A tyrosine followed by a proline and a phenylalanine formed the most distinctive feature of this site, in a loop just past a helix. The target was a DUF433 domain-containing protein from Bacteroidota, and the binder was a nanobody. All structures and binding effects here were computed estimates that would need experimental confirmation.

Target sequence: MVTDYIEQKPGVLGGKAVIKGTRIGVDLILEKIGAGESIEDLLKAYPFLSKEAILACISYGASLVRNEILIDVE

Starting nanobody: EVQLQASGGGFVQPGGSLRLSCAASGYTSDILFIGWFRQAPGKEREFVSAIDVDDPDTTYYADSVKGRFTISRDNSKNTVYLQMNSLRAEDTATYYCAPLGLGPAWKYRDSPDYWGQGTQVTVSS

The predicted pose of the binder on its target:
Amino acid sequence: MVTDYIEQKPGVLGGKAVIKGTRIGVDLILEKIGAGESIEDLLKAYPFLSKEAILACISYGASLVRNEILIDVE
Amino acid sequence: EVQLQASGGGFVQPGGSLRLSCAASGYTSDILFIGWFRQAPGKEREFVSAIDVDDPDTTYYADSVKGRFTISRDNSKNTVYLQMNSLRAEDTATYYCAPLGLGPAWKYRDSPDYWGQGTQVTVSS
């Protein structure tokens, strides 16, 4: 489940969503995937993460987009 | 560009201890973590441990070394240590230290210069 891998804590990156137990933001992971990094390369760059944690970042992003009421088309 | 130099390897009996050093020089602004890796002959390089360059209390370990190895950093942020206790024959390898994260240094990970010569640890009776 996403909540098994993602947390928001006061004092960690201003309460931004991070991978549980780290200071690695969900936004950083999504940005790198969007720039074309594979999950395998991300795991090589952060060998202490799991594939499940990276997939949870993607699922978290999907849930945020699903909950948006308006999408700016600019 | 940051340069990392591993040292402190040697021969040790099973159950013994060694402390490896990883001296850094150059810029640290692009480095998120410093990590220890090891490679035995005929095997792929594997992750051993990592420490957050900005938070020395944030550390990570491969399952095979948890409880036996401790990574630490001095106050200057120029040297990272790997204290290896309760050494076993399977810990025999060349040990390397390297920056981790998707900073600019990571793009050179396939170059021999990224990993350096490493330091040999041999555990045998």
């Amino acid at each position: 489940m996403v909540t098994d891998y993602i947390e928001q804590k006061p004092g960690v990156l201003g309460g931004k969503a991070v991978i549980k137990g780290t200071r690695i933001g969900v936004d950083l992971i999504l940005e790198k995937i969007g720039a074309g990094e594979s999950i395998e390369d991300l795991l090589k760059a952060y060998p202490f993460l799991s594939k499940e944690a990276i997939l949870a970042c993607i699922s978290y992003g999907a849930s945020l987009v699903r909950n948006e009421i308006l999408i700016d088309v600019e | 560009e940051v340069q990392l130099q591993a040292s402190g390897g040697g021969f040790v009996q099973p159950g013994g201890s060694l402390r490896l050093s990883c001296a850094a020089s150059g810029y640290t602004s692009d480095i998120l973590f410093i990590g220890w890796f090891r490679q035995a002959p005929g095997k792929e390089r594997e992750f051993v441990s990592a420490i957050d360059v900005d938070d020395p209390d944030t550390t990570y370990y491969a399952d095979s070394v948890k409880g036996r190895f401790t990574i630490s950093r001095d106050n200057s942020k120029n040297t990272v240590y790997l204290q290896m206790n309760s050494l076993r024959a399977e810990d025999t390898a060349t040990y390397y230290c390297a920056p981790l994260g998707l900073g600019p240094a990571w793009k050179y990970r396939d170059s021999p210069d990224y990993w350096g010569q490493g330091t040999q640890v041999t555990v045998s009776s």

Numbering ran sequentially along each chain, without an antibody numbering scheme. Every substitution was made in the binder, and each trial was built on and compared with the best design so far.

## Trial 1: A50G and G101R

A50G trimmed CDR2, and G101R put a long cation in CDR3. The starting design had no reliable pose, so its contacts were unknown. The variant was predicted to bind less tightly. It also lacked a dependable pose, leaving the loss unexplained.

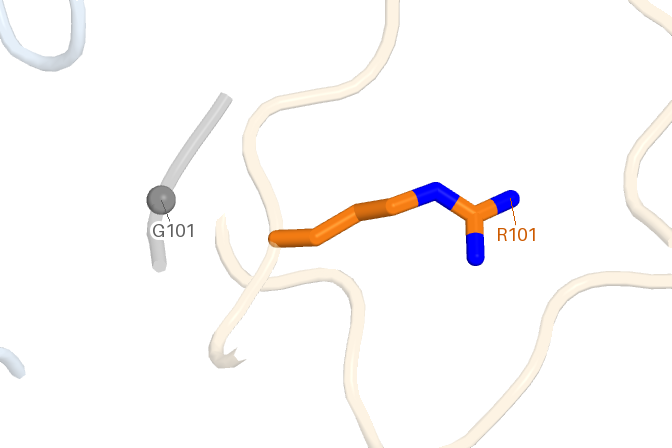
G101R, with the old binder overlaid on the new pose (old side chains gray, new orange, target blue), had no target residue near enough to draw. Each close-up shows one of several predicted models, with close polar atoms joined by dashes; the discussion ignores those that don't recur across predictions.

## Trial 2: L102Q and W106R

Two hydrophobic CDR3 residues with unknown contacts became polar through L102Q and W106R. Following these substitutions, predicted binding was essentially unaltered. The placement stayed uncertain, and the starting design was kept.

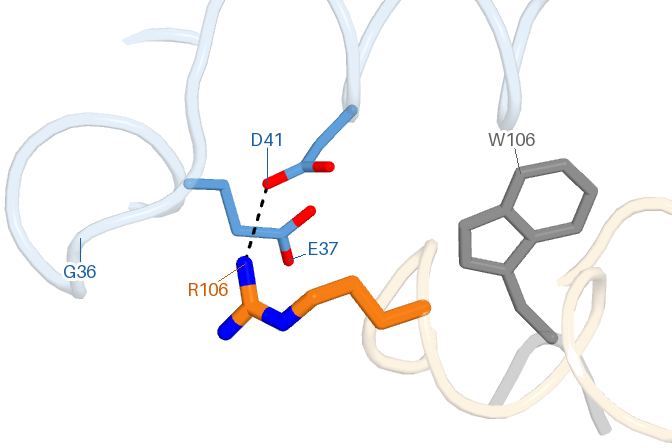
W106R near target G36, E37 and D41, with the old binder overlaid on the new pose.

## Trial 3: L100A and G101K

L100A shortened a CDR3 leucine, and G101K added a positive charge beside it; neither old residue had known partners. The pair was computed to reduce affinity. Lost hydrophobic surface or lost glycine flexibility might have mattered, but no trustworthy pose supported either idea.

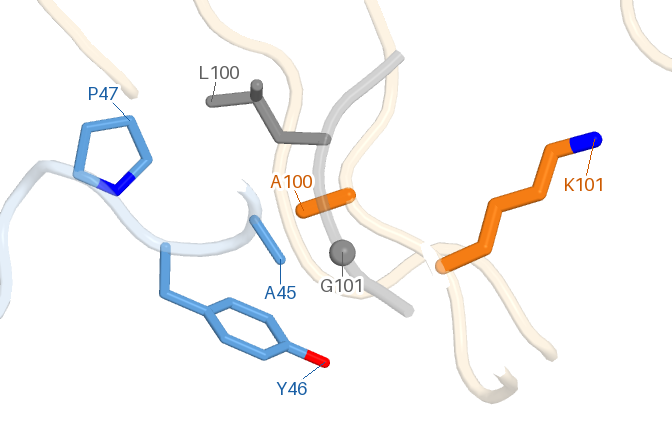
L100A and G101K near target A45, Y46 and P47.

## Trial 4: L100W and L102Y

L100W and L102Y replaced two CDR3 leucines, their contacts still unknown, with aromatics. Computationally, this binder performed comparably to the starting design. The added rings did not settle the pose and were dropped.

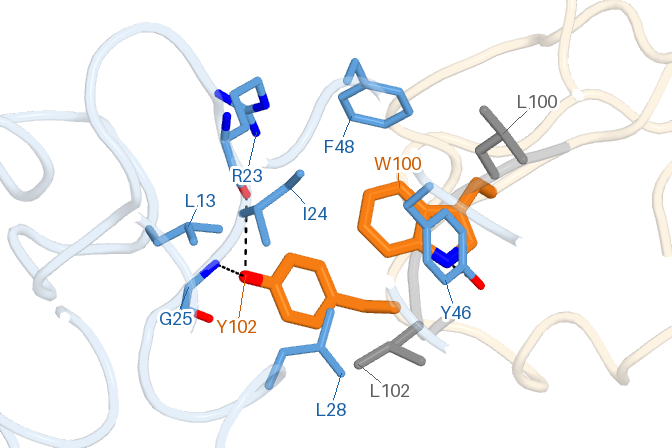
L100W and L102Y near target R23, L28, Y46 and F48, with the old binder overlaid on the new pose.

## Trial 5: L32F and L102V

L32F enlarged a CDR1 leucine, while L102V shortened one in CDR3. Neither had established contacts. The model estimated that binding barely changed. No clear pose emerged, and neither substitution was kept.

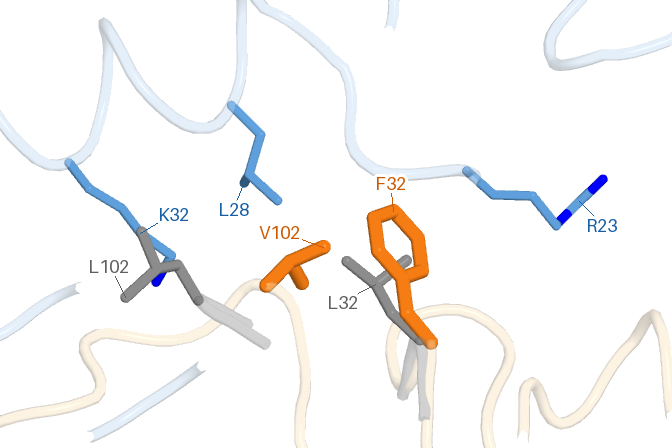
L32F and L102V near target R23, L28 and K32, with the old binder overlaid on the new pose.

## Trial 6: L100F and G101D

L100F and G101D placed a ring and an acid at adjacent CDR3 positions with no known partners. The variant was expected to bind less tightly than the starting design. Without a credible pose, the cause remained open.

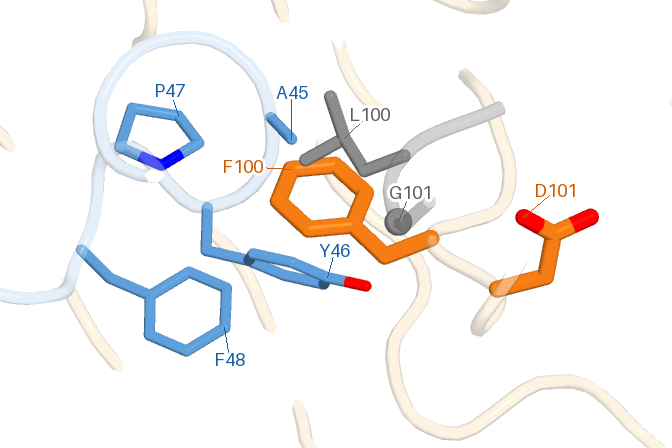
L100F and G101D near target A45, Y46, P47 and F48.

## Trial 7: G101W and R109D

In the still unplaced CDR3, G101W added bulk and R109D reversed a charge. Modelled binding stayed about the same. The pose remained unresolved, and the starting design stood.

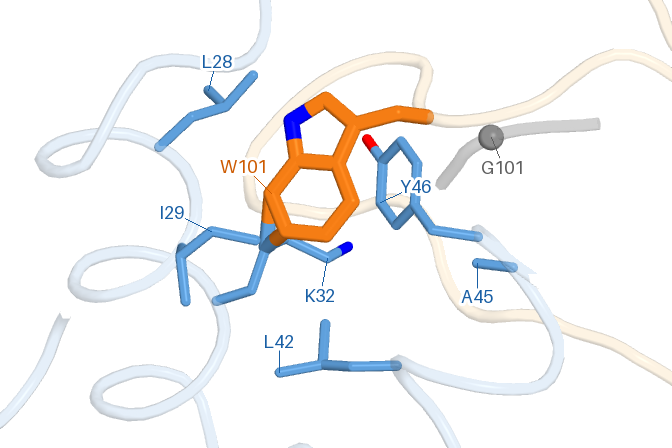
G101W near target L28, K32, L42, A45 and Y46.

## Trial 8: F33I and L102I

F33I in CDR1 and L102I in CDR3 introduced branched side chains where contacts were unknown. The pair was predicted to be affinity-neutral and was set aside. With both poses uncertain, this said little about either position.

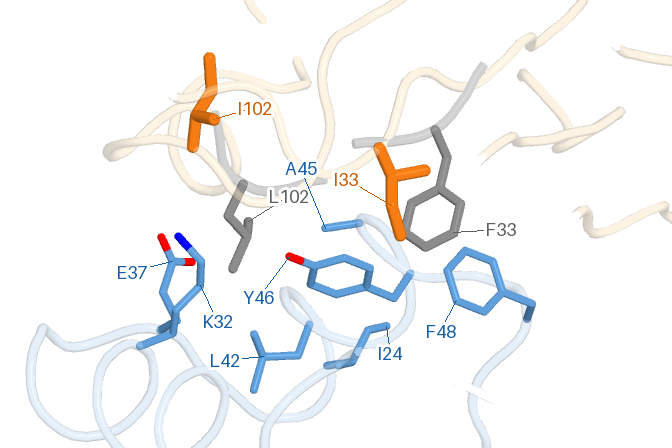
F33I and L102I near target I24, K32, Y46 and F48.

## Trial 9: T58Y and R109F

T58Y in CDR2 and R109F in CDR3 replaced polar residues of unknown contacts with aromatics. Computationally, the variant bound far more favorably, and it became the best design so far.

A defined pose now appeared. Binder Y58 lay against the target loop at G21, T22 and R23, while binder F109 packed against target K44. Flat rings suit exposed backbone and the hydrocarbon stems of arginine and lysine, so they plausibly anchored two separate patches. Their individual contributions could not be separated.

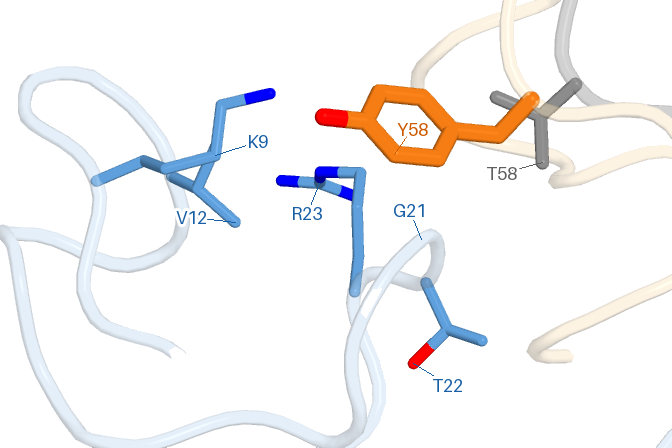
T58Y near target V12, G21, T22 and R23.

## Trial 10: D52Y and G101L

D52Y replaced a CDR2 aspartate that formed a salt bridge with target R23. G101L enlarged a glycine that grazed target K32, A45 and Y46. The model estimated greatly diminished binding. The pose became uncertain again, perhaps because tyrosine could not replace the charge pairing, or because leucine crowded the interface.

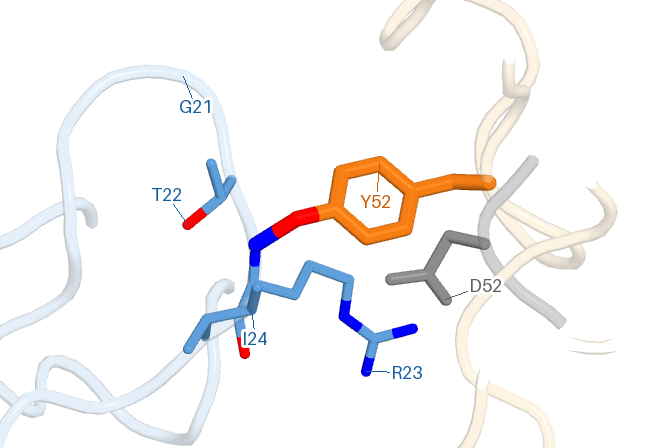
D52Y near target G21, T22, R23 and I24.

## Trial 11: D55W and G101V

D55W replaced a CDR2 aspartate that brushed target R23, and G101V altered the glycine lightly touching target K32, A45 and Y46. The variant was predicted to bind much less tightly and was discarded.

Yet binder W55 packed against target V12 and R23, the V101 backbone hydrogen-bonded to target Y46, and binder Y60 gained a hydrogen bond to the target G21 backbone. These gains did not explain the outcome; removing an acid near R23 or stiffening CDR3 may have outweighed them.

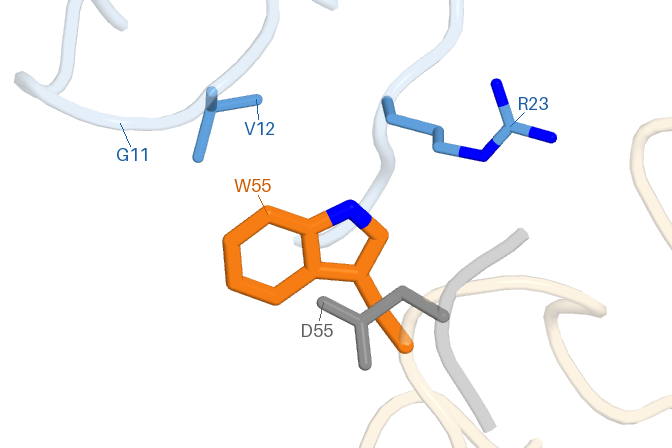
D55W near target G11, V12 and R23.

## Trial 12: L32Q and L102F

L32Q replaced a leucine packed against target Y46. L102F replaced one whose backbone hydrogen-bonded to target K32. Following these substitutions, predicted binding was enhanced, and both were carried forward.

Binder Q32 hydrogen-bonded to target Y46, while F102 made no persistent target contact. An amide suits the polar hydroxyl of tyrosine, making Q32 a plausible contributor, although it was not tested alone.

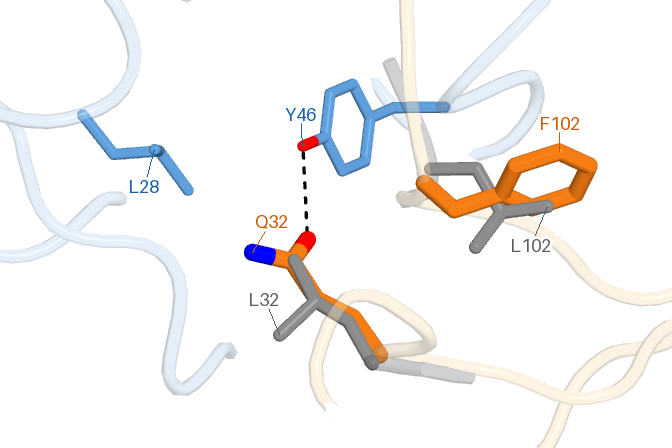
L32Q and L102F with target L28 and Y46.

## Trial 13: V53T and D57S

V53T and D57S put small hydroxyl side chains at two CDR2 positions that lacked steady target contacts. The pair was computed to enhance affinity, giving a new best design so far.

Neither new residue engaged the target steadily, but CDR3 contacts shifted. Binder G101 gained a backbone-to-backbone hydrogen bond with target A45, and F102 packed against target K32 and E37, while binder P104 left E37. The benefit was probably indirect, perhaps through altered seating of the loops.

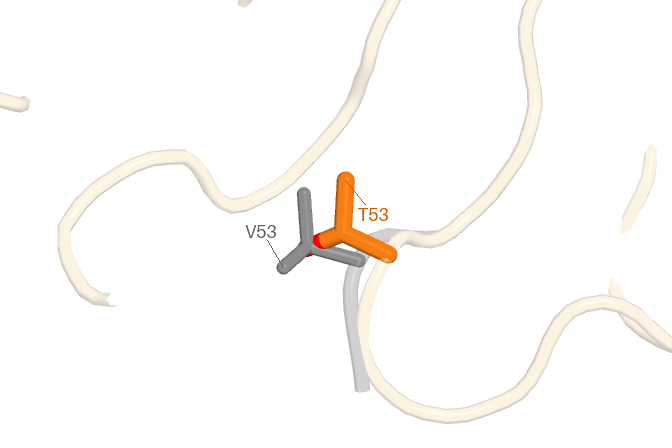
V53T, with no target residue near enough to draw.

## Trial 14: D54Y and Y58K

D54Y replaced a CDR2 aspartate at the edge of target R23. Y58K removed the ring lying across target G21, T22 and R23. Computationally, this binder compared very unfavorably with the best design so far.

Binder Y54 packed against R23, but K58 retained only G21, and binder F102 lost target K32, E37 and L42. Swapping a ring for a cation and removing an acid, both near an arginine, may have unsettled the whole interface.

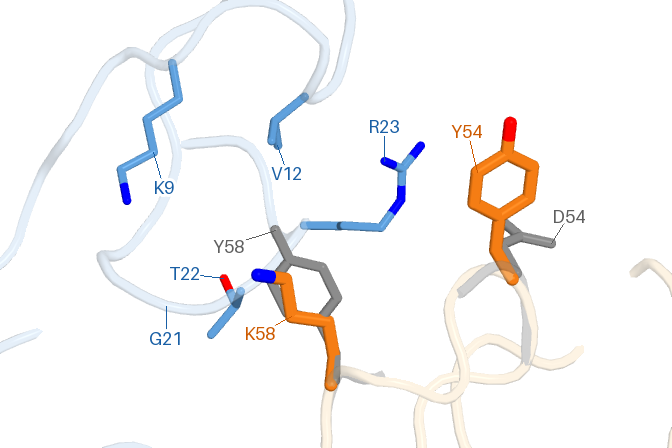
D54Y and Y58K near target V12, G21, T22 and R23.

## Trial 15: Q32L and F109R

Q32L and F109R restored two starting residues. Binder Q32 had both hydrogen-bonded to and packed against target Y46, and F109 had rested on target K44. The model estimated diminished binding, so Q32 and F109 stayed.

Binder L32 only skimmed Y46, while R109 formed a salt bridge with target D41. That ion pair apparently did not repay the lost hydrogen bond and packing, possibly because exposed charges are already well satisfied by water.

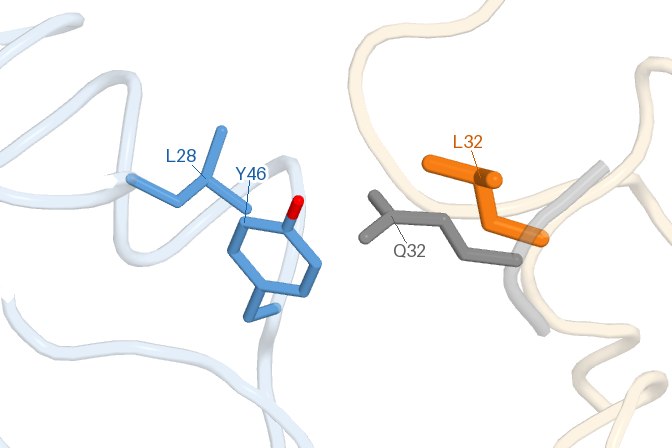
Q32L near target L28 and Y46.

## Trial 16: Q32F and F102W

Q32F removed the amide bonded to target Y46. F102W enlarged a ring nestled among target K32, E37, L42, A45 and Y46. The variant was predicted to bind far less tightly.

Neither new ring held a steady contact, and binder W106 lost target A45, although binder D54 gained a salt bridge with target R23. The larger rings probably fitted poorly in this pose, and phenylalanine could not supply glutamine's hydrogen bond.

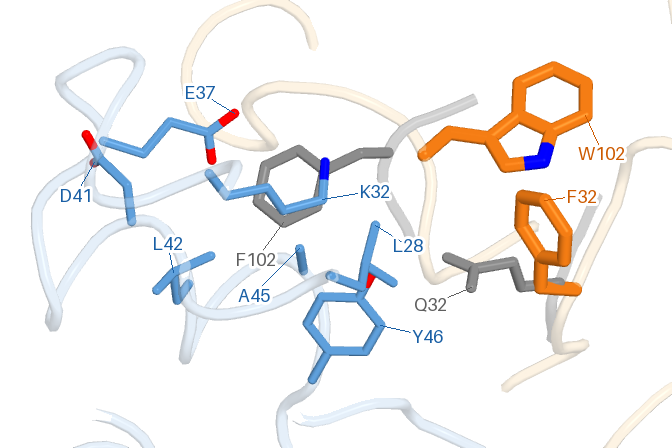
Q32F and F102W near target K32, E37, L42, A45 and Y46.

## Trial 17: L100I and F102K

L100I reshaped the leucine resting on target P47, and F102K put a charge in place of the ring among target K32, E37, L42, A45 and Y46. Following these substitutions, modelled binding was sharply reduced.

Binder I100 only grazed target A45 and Y46, and K102 had no lasting contact. The hydrogen bonds from binder Y60 and G101 vanished, as did W106 packing against target K44. Lysine probably suited this partly hydrophobic patch beside target K32 poorly, though the branching of isoleucine could also have contributed.

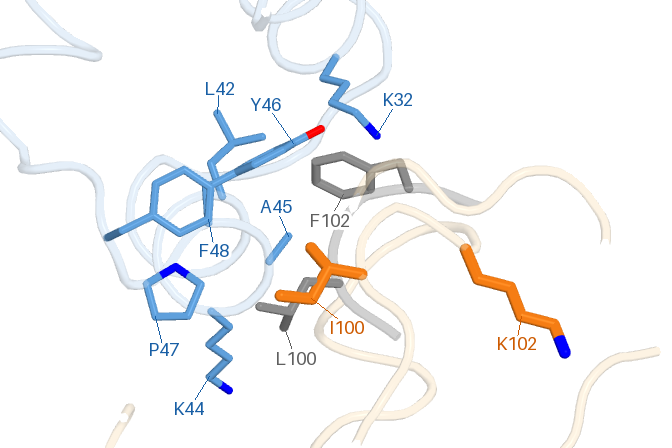
L100I and F102K near target K32, L42, A45, Y46 and P47.

## What the predictions favored

The best design overall came from trial 13 and carried L32Q, V53T, D57S, T58Y, L102F and R109F. It was predicted to bind far better than the start, with moderate confidence in its interface.

Final nanobody: EVQLQASGGGFVQPGGSLRLSCAASGYTSDIQFIGWFRQAPGKEREFVSAIDTDDPSYTYYADSVKGRFTISRDNSKNTVYLQMNSLRAEDTATYYCAPLGFGPAWKYFDSPDYWGQGTQVTVSS

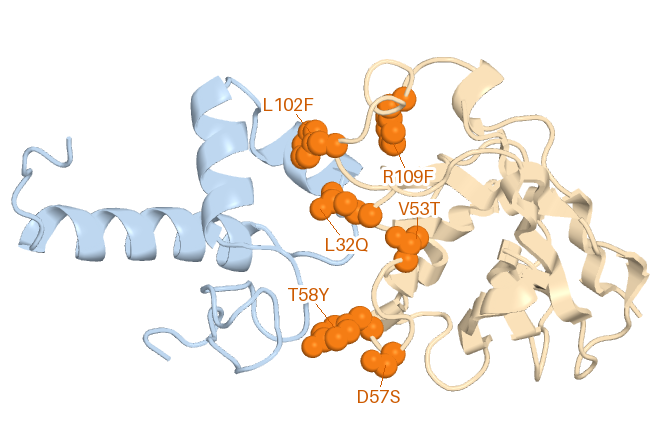
The final complex, with the target pale blue, the binder pale orange and the substituted side chains as orange spheres.

The predictions favored a largely hydrophobic cover over target Y46, P47 and F48, supplied by binder F33, A50, L100 and framework residues F37, F47 and Y60, with glutamine at binder position 32 hydrogen-bonding to Y46. At the target's G21 to R23 loop, they favored an aromatic at binder position 58, an acid at 52 to pair with R23, and Y60 to bond with the G21 backbone.

Along the target helices, the preferred binder residues were glycine at 101 against the A45 backbone, phenylalanine at 102 between K32 and L42, and the aromatics W106 and F109 on K44. Binder T53 and S57 seemed to help indirectly, as a pair.

Once a pose was established, the predictions disfavored variants with bulkier residues at binder position 101, tryptophan or lysine at 102, leucine or phenylalanine at 32, lysine at 58, arginine at 109, or aromatics replacing the aspartates at 52, 54 and 55. Because every trial changed two residues, these preferences remained inferences from pairs.